Client: The target is the Phage-Barnase-EndoU-ColicinE5/D-RelE like nuclease 2 domain-containing protein from Bacteroidota.

Target sequence: MAIEVKTDGENLIFEDYEKRRITIKQNDYLELMSLEEKRAVRPALEDCLKNPTEVWWNKEEIEAVDYFYYKYIKLFSNLVFVAFVVIDDASNFELNNFYAYNENEFKLAEQERKGQLILSNSR

Starting nanobody, numbered sequentially: QVQLVESGGGLVQAGGSLRLACIASGRSFRRYVYAWFRQAPGKEREFVAAIPFIGSPTYYGESVKGRFTISRDNAKNTVYLQMNRLKPEDTAVYFCAADLGIIGRLLAPESYDFWGQGTQVTVSS

Predicted complex (target, then binder):
Amino acid sequence: MAIEVKTDGENLIFEDYEKRRITIKQNDYLELMSLEEKRAVRPALEDCLKNPTEVWWNKEEIEAVDYFYYKYIKLFSNLVFVAFVVIDDASNFELNNFYAYNENEFKLAEQERKGQLILSNSR
Amino acid sequence: QVQLVESGGGLVQAGGSLRLACIASGRSFRRYVYAWFRQAPGKEREFVAAIPFIGSPTYYGESVKGRFTISRDNAKNTVYLQMNRLKPEDTAVYFCAADLGIIGRLLAPESYDFWGQGTQVTVSS
Repeated sequence: MAIEVKTDGENLIFEDYEKRRITIKQNDYLELMSLEEKRAVRPALEDCLKNPTEVWWNKEEIEAVDYFYYKYIKLFSNLVFVAFVVIDDASNFELNNFYAYNENEFKLAEQERKGQLILSNSR
Repeated sequence: QVQLVESGGGLVQAGGSLRLACIASGRSFRRYVYAWFRQAPGKEREFVAAIPFIGSPTYYGESVKGRFTISRDNAKNTVYLQMNRLKPEDTAVYFCAADLGIIGRLLAPESYDFWGQGTQVTVSS
């Protein structure tokens, strides 16, 4: 059974573990997924958003502007997937980027686990 | 697509400082991960530092940790590498690299799709 991906004509729409709407403009998504090997991780990205192992909340000030974001982390047997979701002034969730750490770099992935832990599914 | 142009290389005495700049052009400057790599003659490219988009930490190679600082200026679409307490061993061509969506080895050159042409840094005794 194929997973259906929604769109509103300008954005791709993803759903997270609380049924929240996460969007990305089509042109931004095409740029993010410009290579076949990056497009191949789309199922992991979708699973990371829907069934994360951990979710971290952060606030960061850059050039005197506050940015708010979530990091959705999914632990696979051979991969640590991290999706970065930025929250805008209107409380919209926008997919910003991702890292897919392979087993050689799992120690680097530990540095992503910072901020306020919102969700932990340690199994 | 992003295009990268490095500047700021040159000759400097050991113990001195130098600041490299990487000017990025194209869409989505803020979404890219930027990194510096260096290559000395006869050696493979070595990871120096990476600065991601918002929410991800910076990373440094062990040989430069505590001496080099990577930073970005989003208003100028520019990534910087501040190099302090330079040593002759830091002599190399320094390359700016960028990528969107990192798969696999963040510290490896093959994980980055976009590269500048490099700028020479020479540290004399």

Consultant: All structures and binding changes here are a model's predictions, not measurements.

Client: The first design is R31H/G101W. The binder's Arg31 forms salt bridges with target Asp28 and Glu94 and hydrogen bonds along target Leu95 to Asn97. Gly101's backbone bonds to target Lys38 and Asn97.

Consultant: It underperforms badly in silico, with no reliable binding geometry. Histidine probably cannot match arginine's reach and charge, and tryptophan may not fit where glycine lies, but either could be responsible.

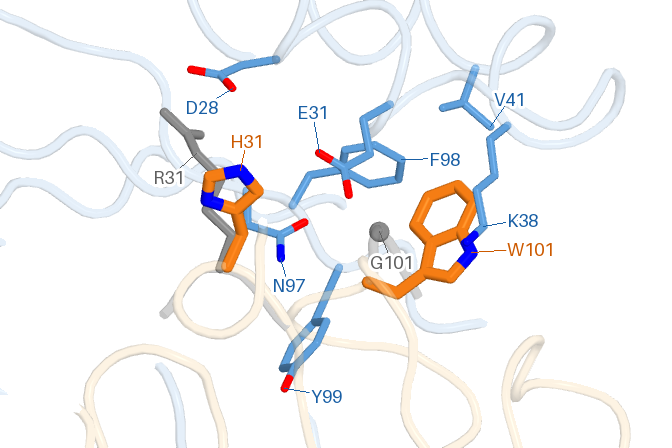
R31H/G101W laid onto the earlier pose near target Asp28, Lys38 and Asn97, with old side chains gray, new ones orange and target residues blue. Dashes in these pictures mark polar contacts in a single prediction; some don't hold up in repeat predictions, and the text doesn't count them.

Client: What about I102M? In CDR3, Ile102 pairs its backbone with target Phe98 and Ala100 and rests against target Tyr99.

Consultant: Predicted binding is essentially unchanged, so the starting design remains the incumbent. Methionine keeps all those contacts, suggesting that another sizeable hydrophobic side chain can serve here.

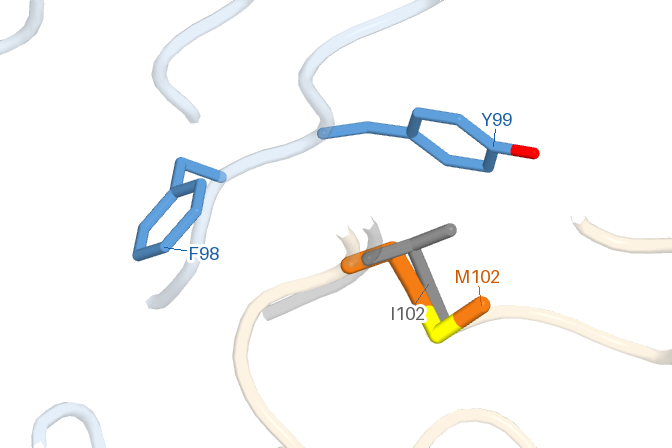
I102M beside target Phe98 and Tyr99.

Client: Next is V33P/L100A. The binder's Val33 touches target Tyr99, while Leu100 lies against target Glu31 and Leu32, its backbone bonded to target Lys38.

Consultant: By the model, this is far less likely to bind, and no dependable pose emerges. Alanine may leave a hollow and proline may distort the backbone; their effects cannot be separated.

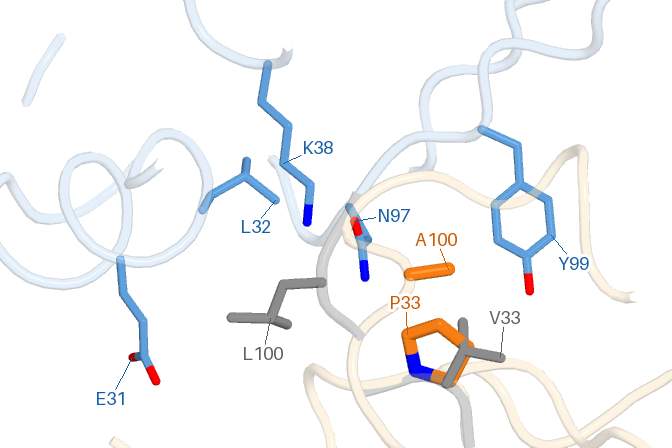
V33P/L100A laid onto the earlier pose near target Glu31, Leu32 and Tyr99.

Client: And R30Y, in CDR1? Arg30 only grazes target Tyr67.

Consultant: It performs about equally in silico and is not kept. Tyrosine merely brushes target Asp28, Glu94 and Asn96, so neither side chain seems to contribute much.

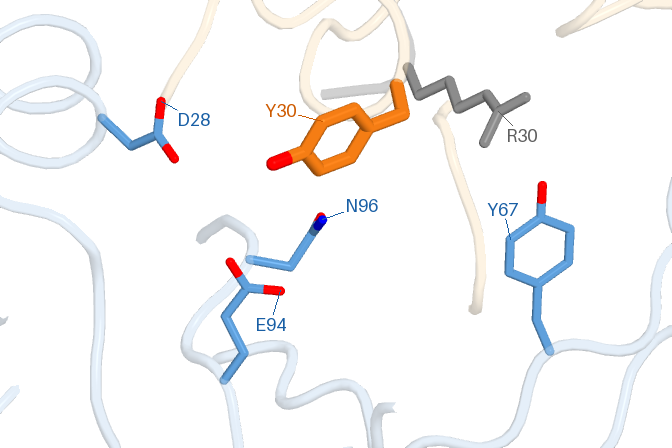
R30Y with target Asp28, Tyr67, Glu94 and Asn96.

Client: How does L100W/G104S fare? It replaces the leucine against target Glu31 and Leu32, and the glycine whose backbone pairs with target Ala100.

Consultant: Predicted binding is much weaker, with no trustworthy placement of the binder. Tryptophan could be too bulky, or serine could disturb a backbone arrangement that needs glycine. This pair alone cannot tell us which.

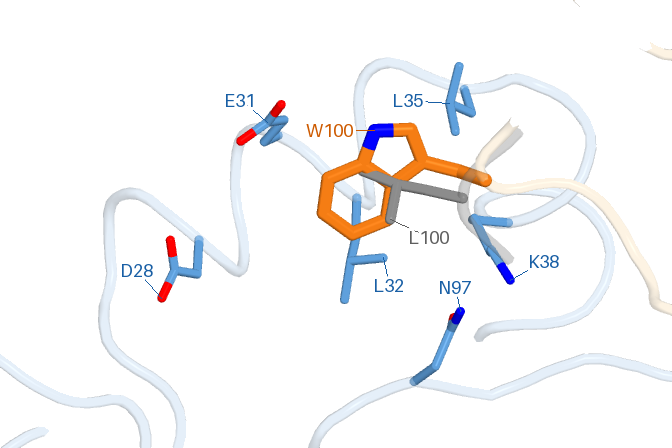
L100W near target Glu31, Leu32, Lys38 and Asn97.

Client: Consider R27S/Y32L. The binder's Arg27 touches target Asn27 and forms salt bridges with target Asp28 and Glu31. Tyr32 also hydrogen-bonds to that glutamate.

Consultant: The pair is expected to hurt severely, and the model finds no convincing complex. Removing two partners of this acidic helix at once may be too much, though their shares are unknown.

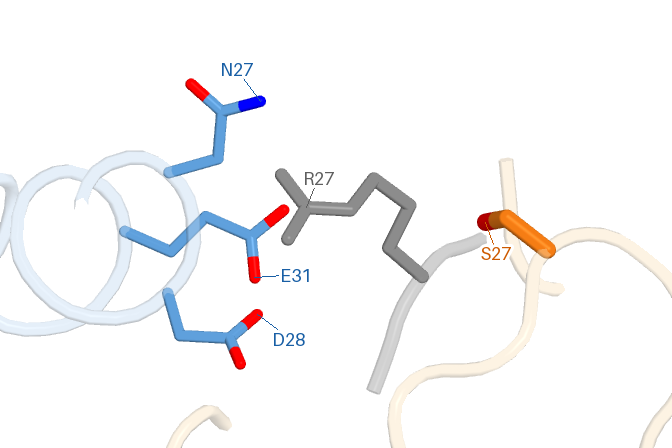
R27S beside target Asn27, Asp28 and Glu31.

Client: What happens with R30L/D113S? Arg30 has that faint contact with target Tyr67, and Asp113 in CDR3 forms a salt bridge with target Lys38.

Consultant: This design outperforms in silico and becomes the incumbent. Leu30 has no consistent partner, and Ser113 just brushes target Leu35. The contacts do not explain the gain, though the binder's Asp99 also pairs with target Lys38, perhaps making a second acid dispensable.

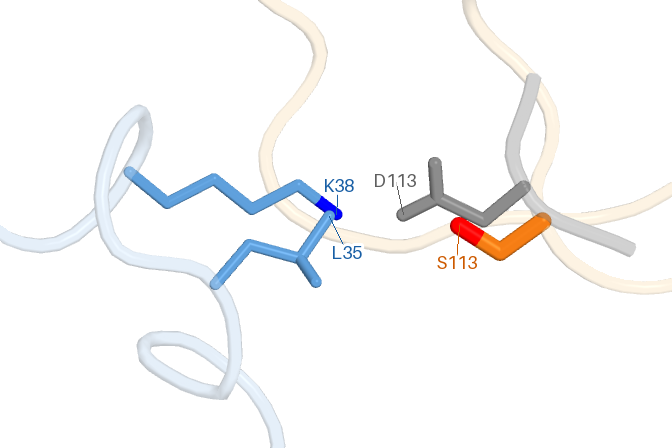
D113S near target Leu35 and Lys38.

Client: On that background, what about V33L/G55R? Val33 meets target Tyr99, and the backbone of Gly55 in CDR2 bonds to target Glu60 and Lys71.

Consultant: Predicted binding is weaker. Leu33 has no lasting contact, and Arg55 leans on target Ile62 without glycine's hydrogen bonds. Framework Asn74 also loses its backbone bond to target Glu63. Both sites may prefer smaller residues, but neither replacement is isolated.

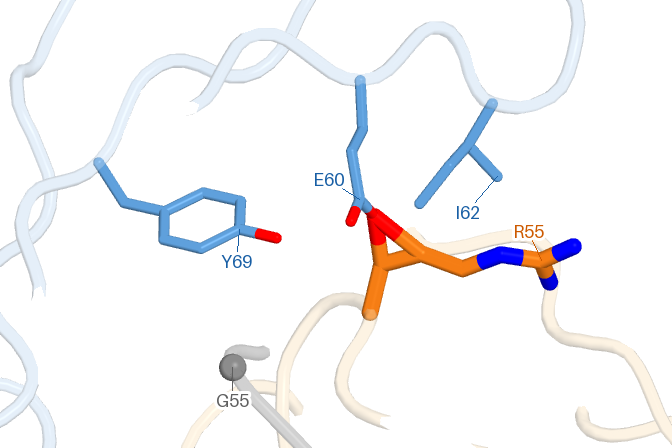
G55R near target Glu60, Ile62 and Tyr69, with the old binder laid onto the new pose.

Client: Then D99R/G104A. Asp99 holds the salt bridge to target Lys38, and Gly104 pairs with target Ala100's backbone.

Consultant: It is much less likely to bind, by the model. Arg99 pairs with target Glu37 instead, while Ala104 loses the backbone pairing and only skims target Glu105 and Leu108. The binder's Leu100 also lets go of target Lys38. Charge reversal beside that lysine and crowding at the glycine are both plausible causes.

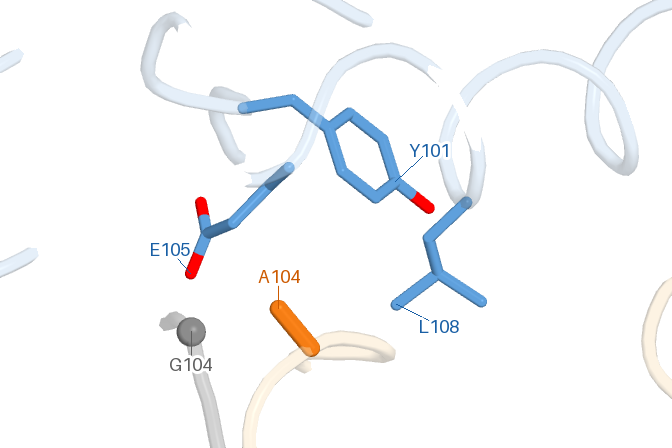
G104A near target Tyr101, Glu105 and Leu108, with the old binder laid onto the new pose.

Client: What does L100W do by itself? The leucine sits against target Glu31 and Leu32.

Consultant: It is expected to make little difference, so the incumbent stays. Tryptophan adds packing on target Asp28 and Asn97 and a bond to target Asn96's backbone, but the binder's Ser28 and Arg31 lose contacts, perhaps cancelling the benefit. This tolerance points to G104S as the likelier problem in the earlier pair, although the background differs.

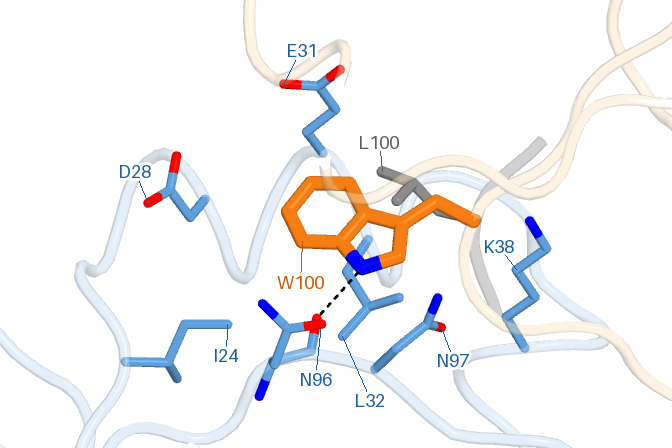
L100W among target Asp28, Glu31, Leu32, Asn96 and Asn97.

Client: And L30R, which restores the original arginine? Leu30 has no regular target partner.

Consultant: Predicted binding stays about level, and Leu30 is retained. Arginine finds no steady partner either. Since this design differs from the start only by D113S, that replacement probably accounts for the earlier gain.

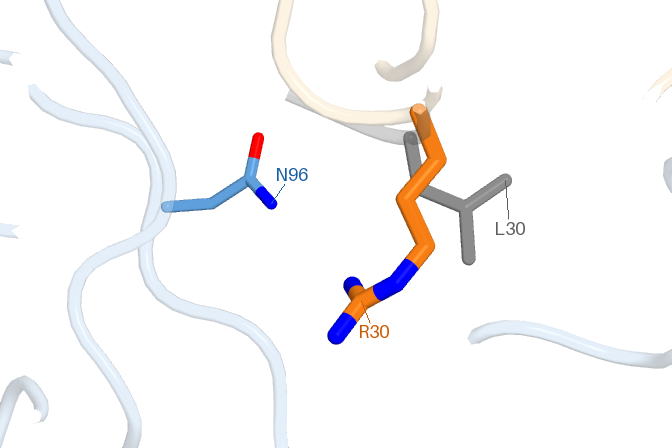
L30R near target Asn96.

Client: Next comes I103V in CDR3. Ile103 packs against target Glu37, Lys38 and Val41.

Consultant: The replacement is expected to help and joins the incumbent. Valine keeps target Lys38 and Val41, trading Glu37 for Ala100, while the binder's Arg105 gains contact with target Asn104. The shorter side chain may let the loop settle more snugly between helix and strand.

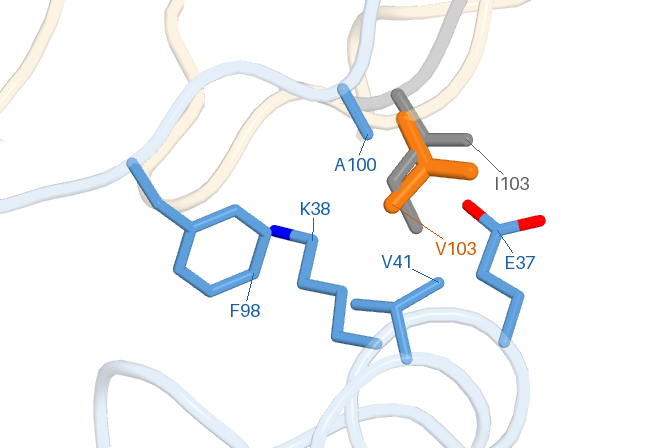
I103V with target Glu37, Lys38, Val41, Phe98 and Ala100.

Client: What about V103W/R105L? Val103 nestles against target Lys38, Val41 and Ala100, and Arg105 lies along target Asn104 and Glu105.

Consultant: It underperforms by a wide margin in silico, and the binder shifts. Trp103 moves over to target Tyr99, Tyr101, Gln111 and Glu112, while Leu105 scarcely reaches target Glu105. Tryptophan probably cannot fit the valine's site, though losing arginine may also matter.

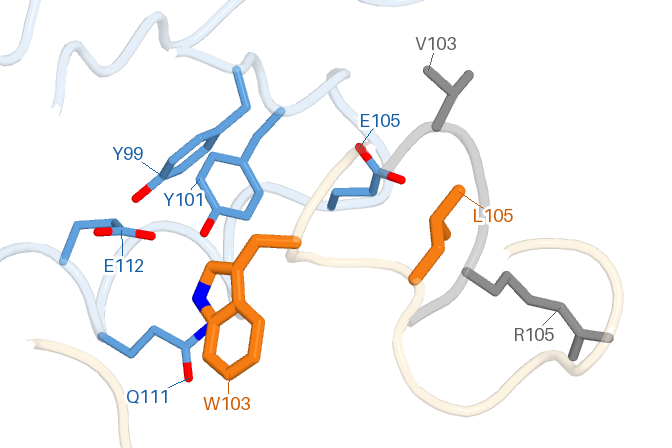
V103W/R105L near target Tyr99, Tyr101, Glu105 and Glu112, with the old binder laid onto the new pose.

Client: And R105Y alone, replacing that arginine beside target Asn104 and Glu105?

Consultant: By the model, it is less likely to bind. Tyrosine keeps both contacts, adds target Asn102 and hydrogen-bonds to target Asn104, but the binder's Gly104 loses its backbone bond to target Asn102. That loss, or the missing positive charge near the glutamate, may outweigh the additions.

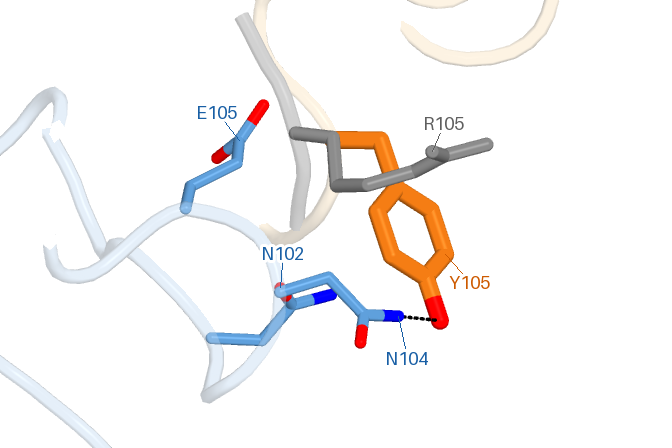
R105Y beside target Asn102, Asn104 and Glu105.

Client: How about L100Y? Leu100 still rests on target Glu31 and Leu32, with its backbone bonded to target Lys38.

Consultant: Predicted binding is stronger, making this the incumbent. Tyrosine preserves those contacts, packs on target Asn97 and bonds to target Asn96's backbone. The binder's Gly101 also gains a backbone bond to target Lys38. Tryptophan reaches the same asparagines, but the smaller ring seems to disturb CDR1 less: Ser28 keeps its bond, and Arg31 gives up only its packing on target Asn96.

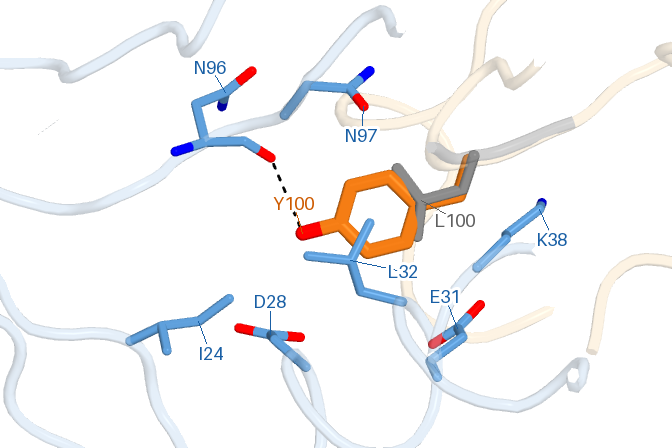
L100Y among target Glu31, Leu32, Lys38, Asn96 and Asn97.

Client: Now R27T. Arg27 touches target Asn27 and bridges to target Asp28 and Glu31.

Consultant: The design is on a par with the incumbent in silico and is not adopted. Threonine hydrogen-bonds to target Glu31, while the binder's Ser28 loses its bond there. The salt bridges appear dispensable, casting some suspicion on Y32L in the earlier pair, though serine and threonine need not behave alike.

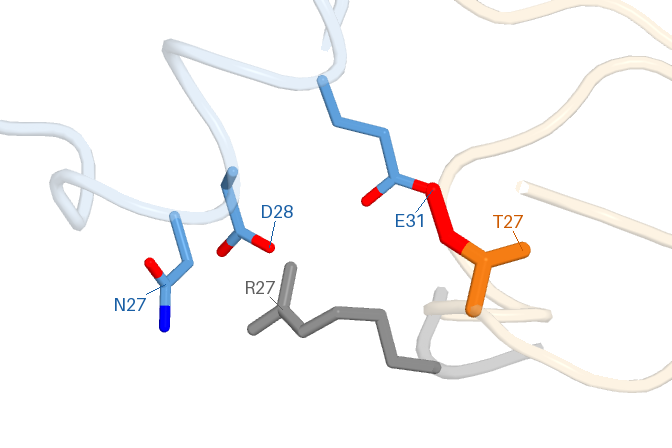
R27T beside target Asn27, Asp28 and Glu31.

Client: What of P52M in CDR2? Pro52 makes only slight contact with target Tyr99.

Consultant: This is expected to hurt. Methionine does pack against that tyrosine, and the binder's Pro57 and Tyr59 gain contacts, but Asn74 loses a bond to target Glu63 and Arg105 leaves target Asn104. Proline's value may lie in holding the loop's shape.

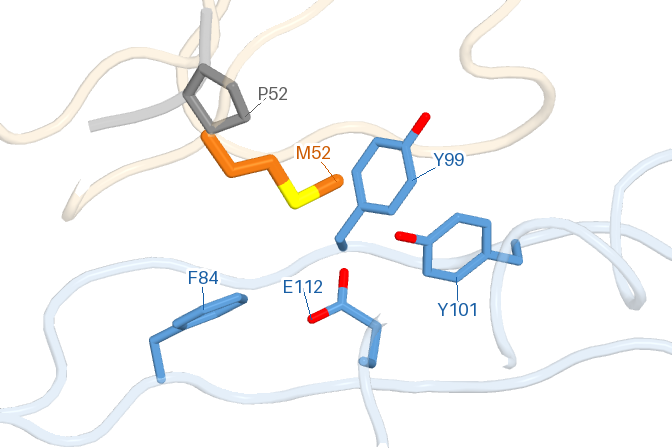
P52M near target Phe84, Tyr99, Tyr101 and Glu112.

Client: And I102T? Ile102 covers target Tyr99 while its backbone pairs with target Phe98 and Ala100.

Consultant: Predicted binding is far weaker, and the pose changes. Threonine loses all those contacts and hardly reaches target Glu37. Since methionine is tolerated, a sizeable hydrophobic side chain probably holds this backbone against the target's strand, which a small polar one cannot do.

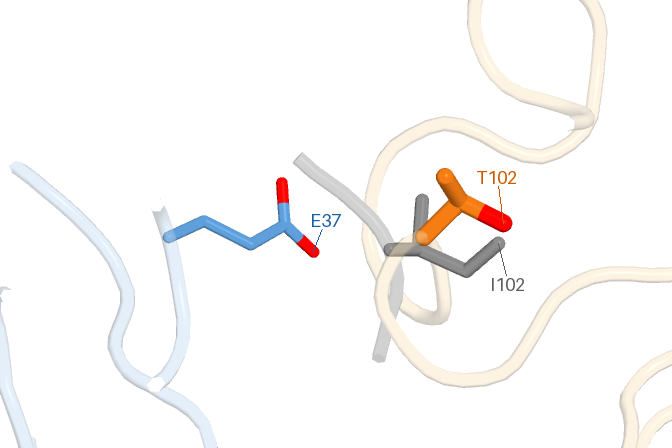
I102T near target Glu37, with the old binder laid onto the new pose.

Client: Which design comes out best overall?

Consultant: The one carrying R30L/L100Y/I103V/D113S. Its predicted binding is far stronger than the start's, with a confidently modelled interface.

Final sequence: QVQLVESGGGLVQAGGSLRLACIASGRSFLRYVYAWFRQAPGKEREFVAAIPFIGSPTYYGESVKGRFTISRDNAKNTVYLQMNRLKPEDTAVYFCAADYGIVGRLLAPESYSFWGQGTQVTVSS

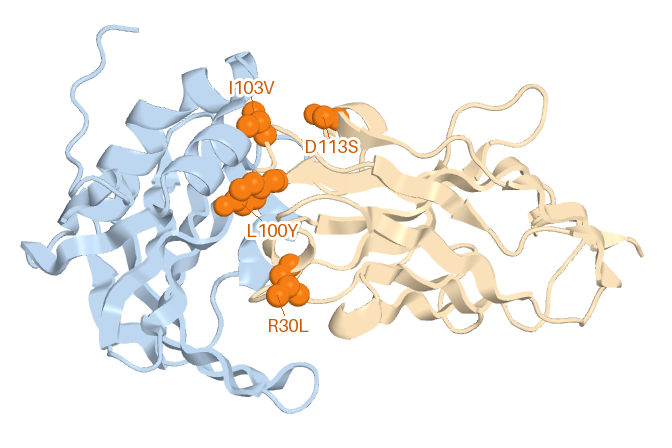
The final complex, with the target pale blue, the binder pale orange and side chains that differ from the start as orange spheres.

Client: So what does this target want from a binder?

Consultant: The predictions favor a CDR3 whose backbone pairs with the target strand at Phe98 and Ala100. On the binder, that goes with a sizeable hydrophobic residue at 102, compact valine at 103 and probably glycine at 101 and 104. Tyrosine is favored at 100, combining packing with a hydrogen bond, and arginine at 105, beside target Glu105. Serine appears preferable to aspartate at 113.

Around that core, the predictions support keeping the binder's Asp99 opposite target Lys38, Arg31 and Tyr32 against the target's acidic patch, and Val33 and Gly55 small, although this evidence comes from paired replacements. The binder's Phe53 and Ile54 supply hydrophobic packing around target Tyr67, but their alternatives are unexplored. Binder position 30 is permissive, and 27 accepts threonine.

The model disfavors a small polar residue at binder position 102, methionine in place of Pro52 and, less certainly, bulk at 103 or any side chain at 104. Extra contacts are not enough when they come at the cost of CDR3's backbone hydrogen bonds.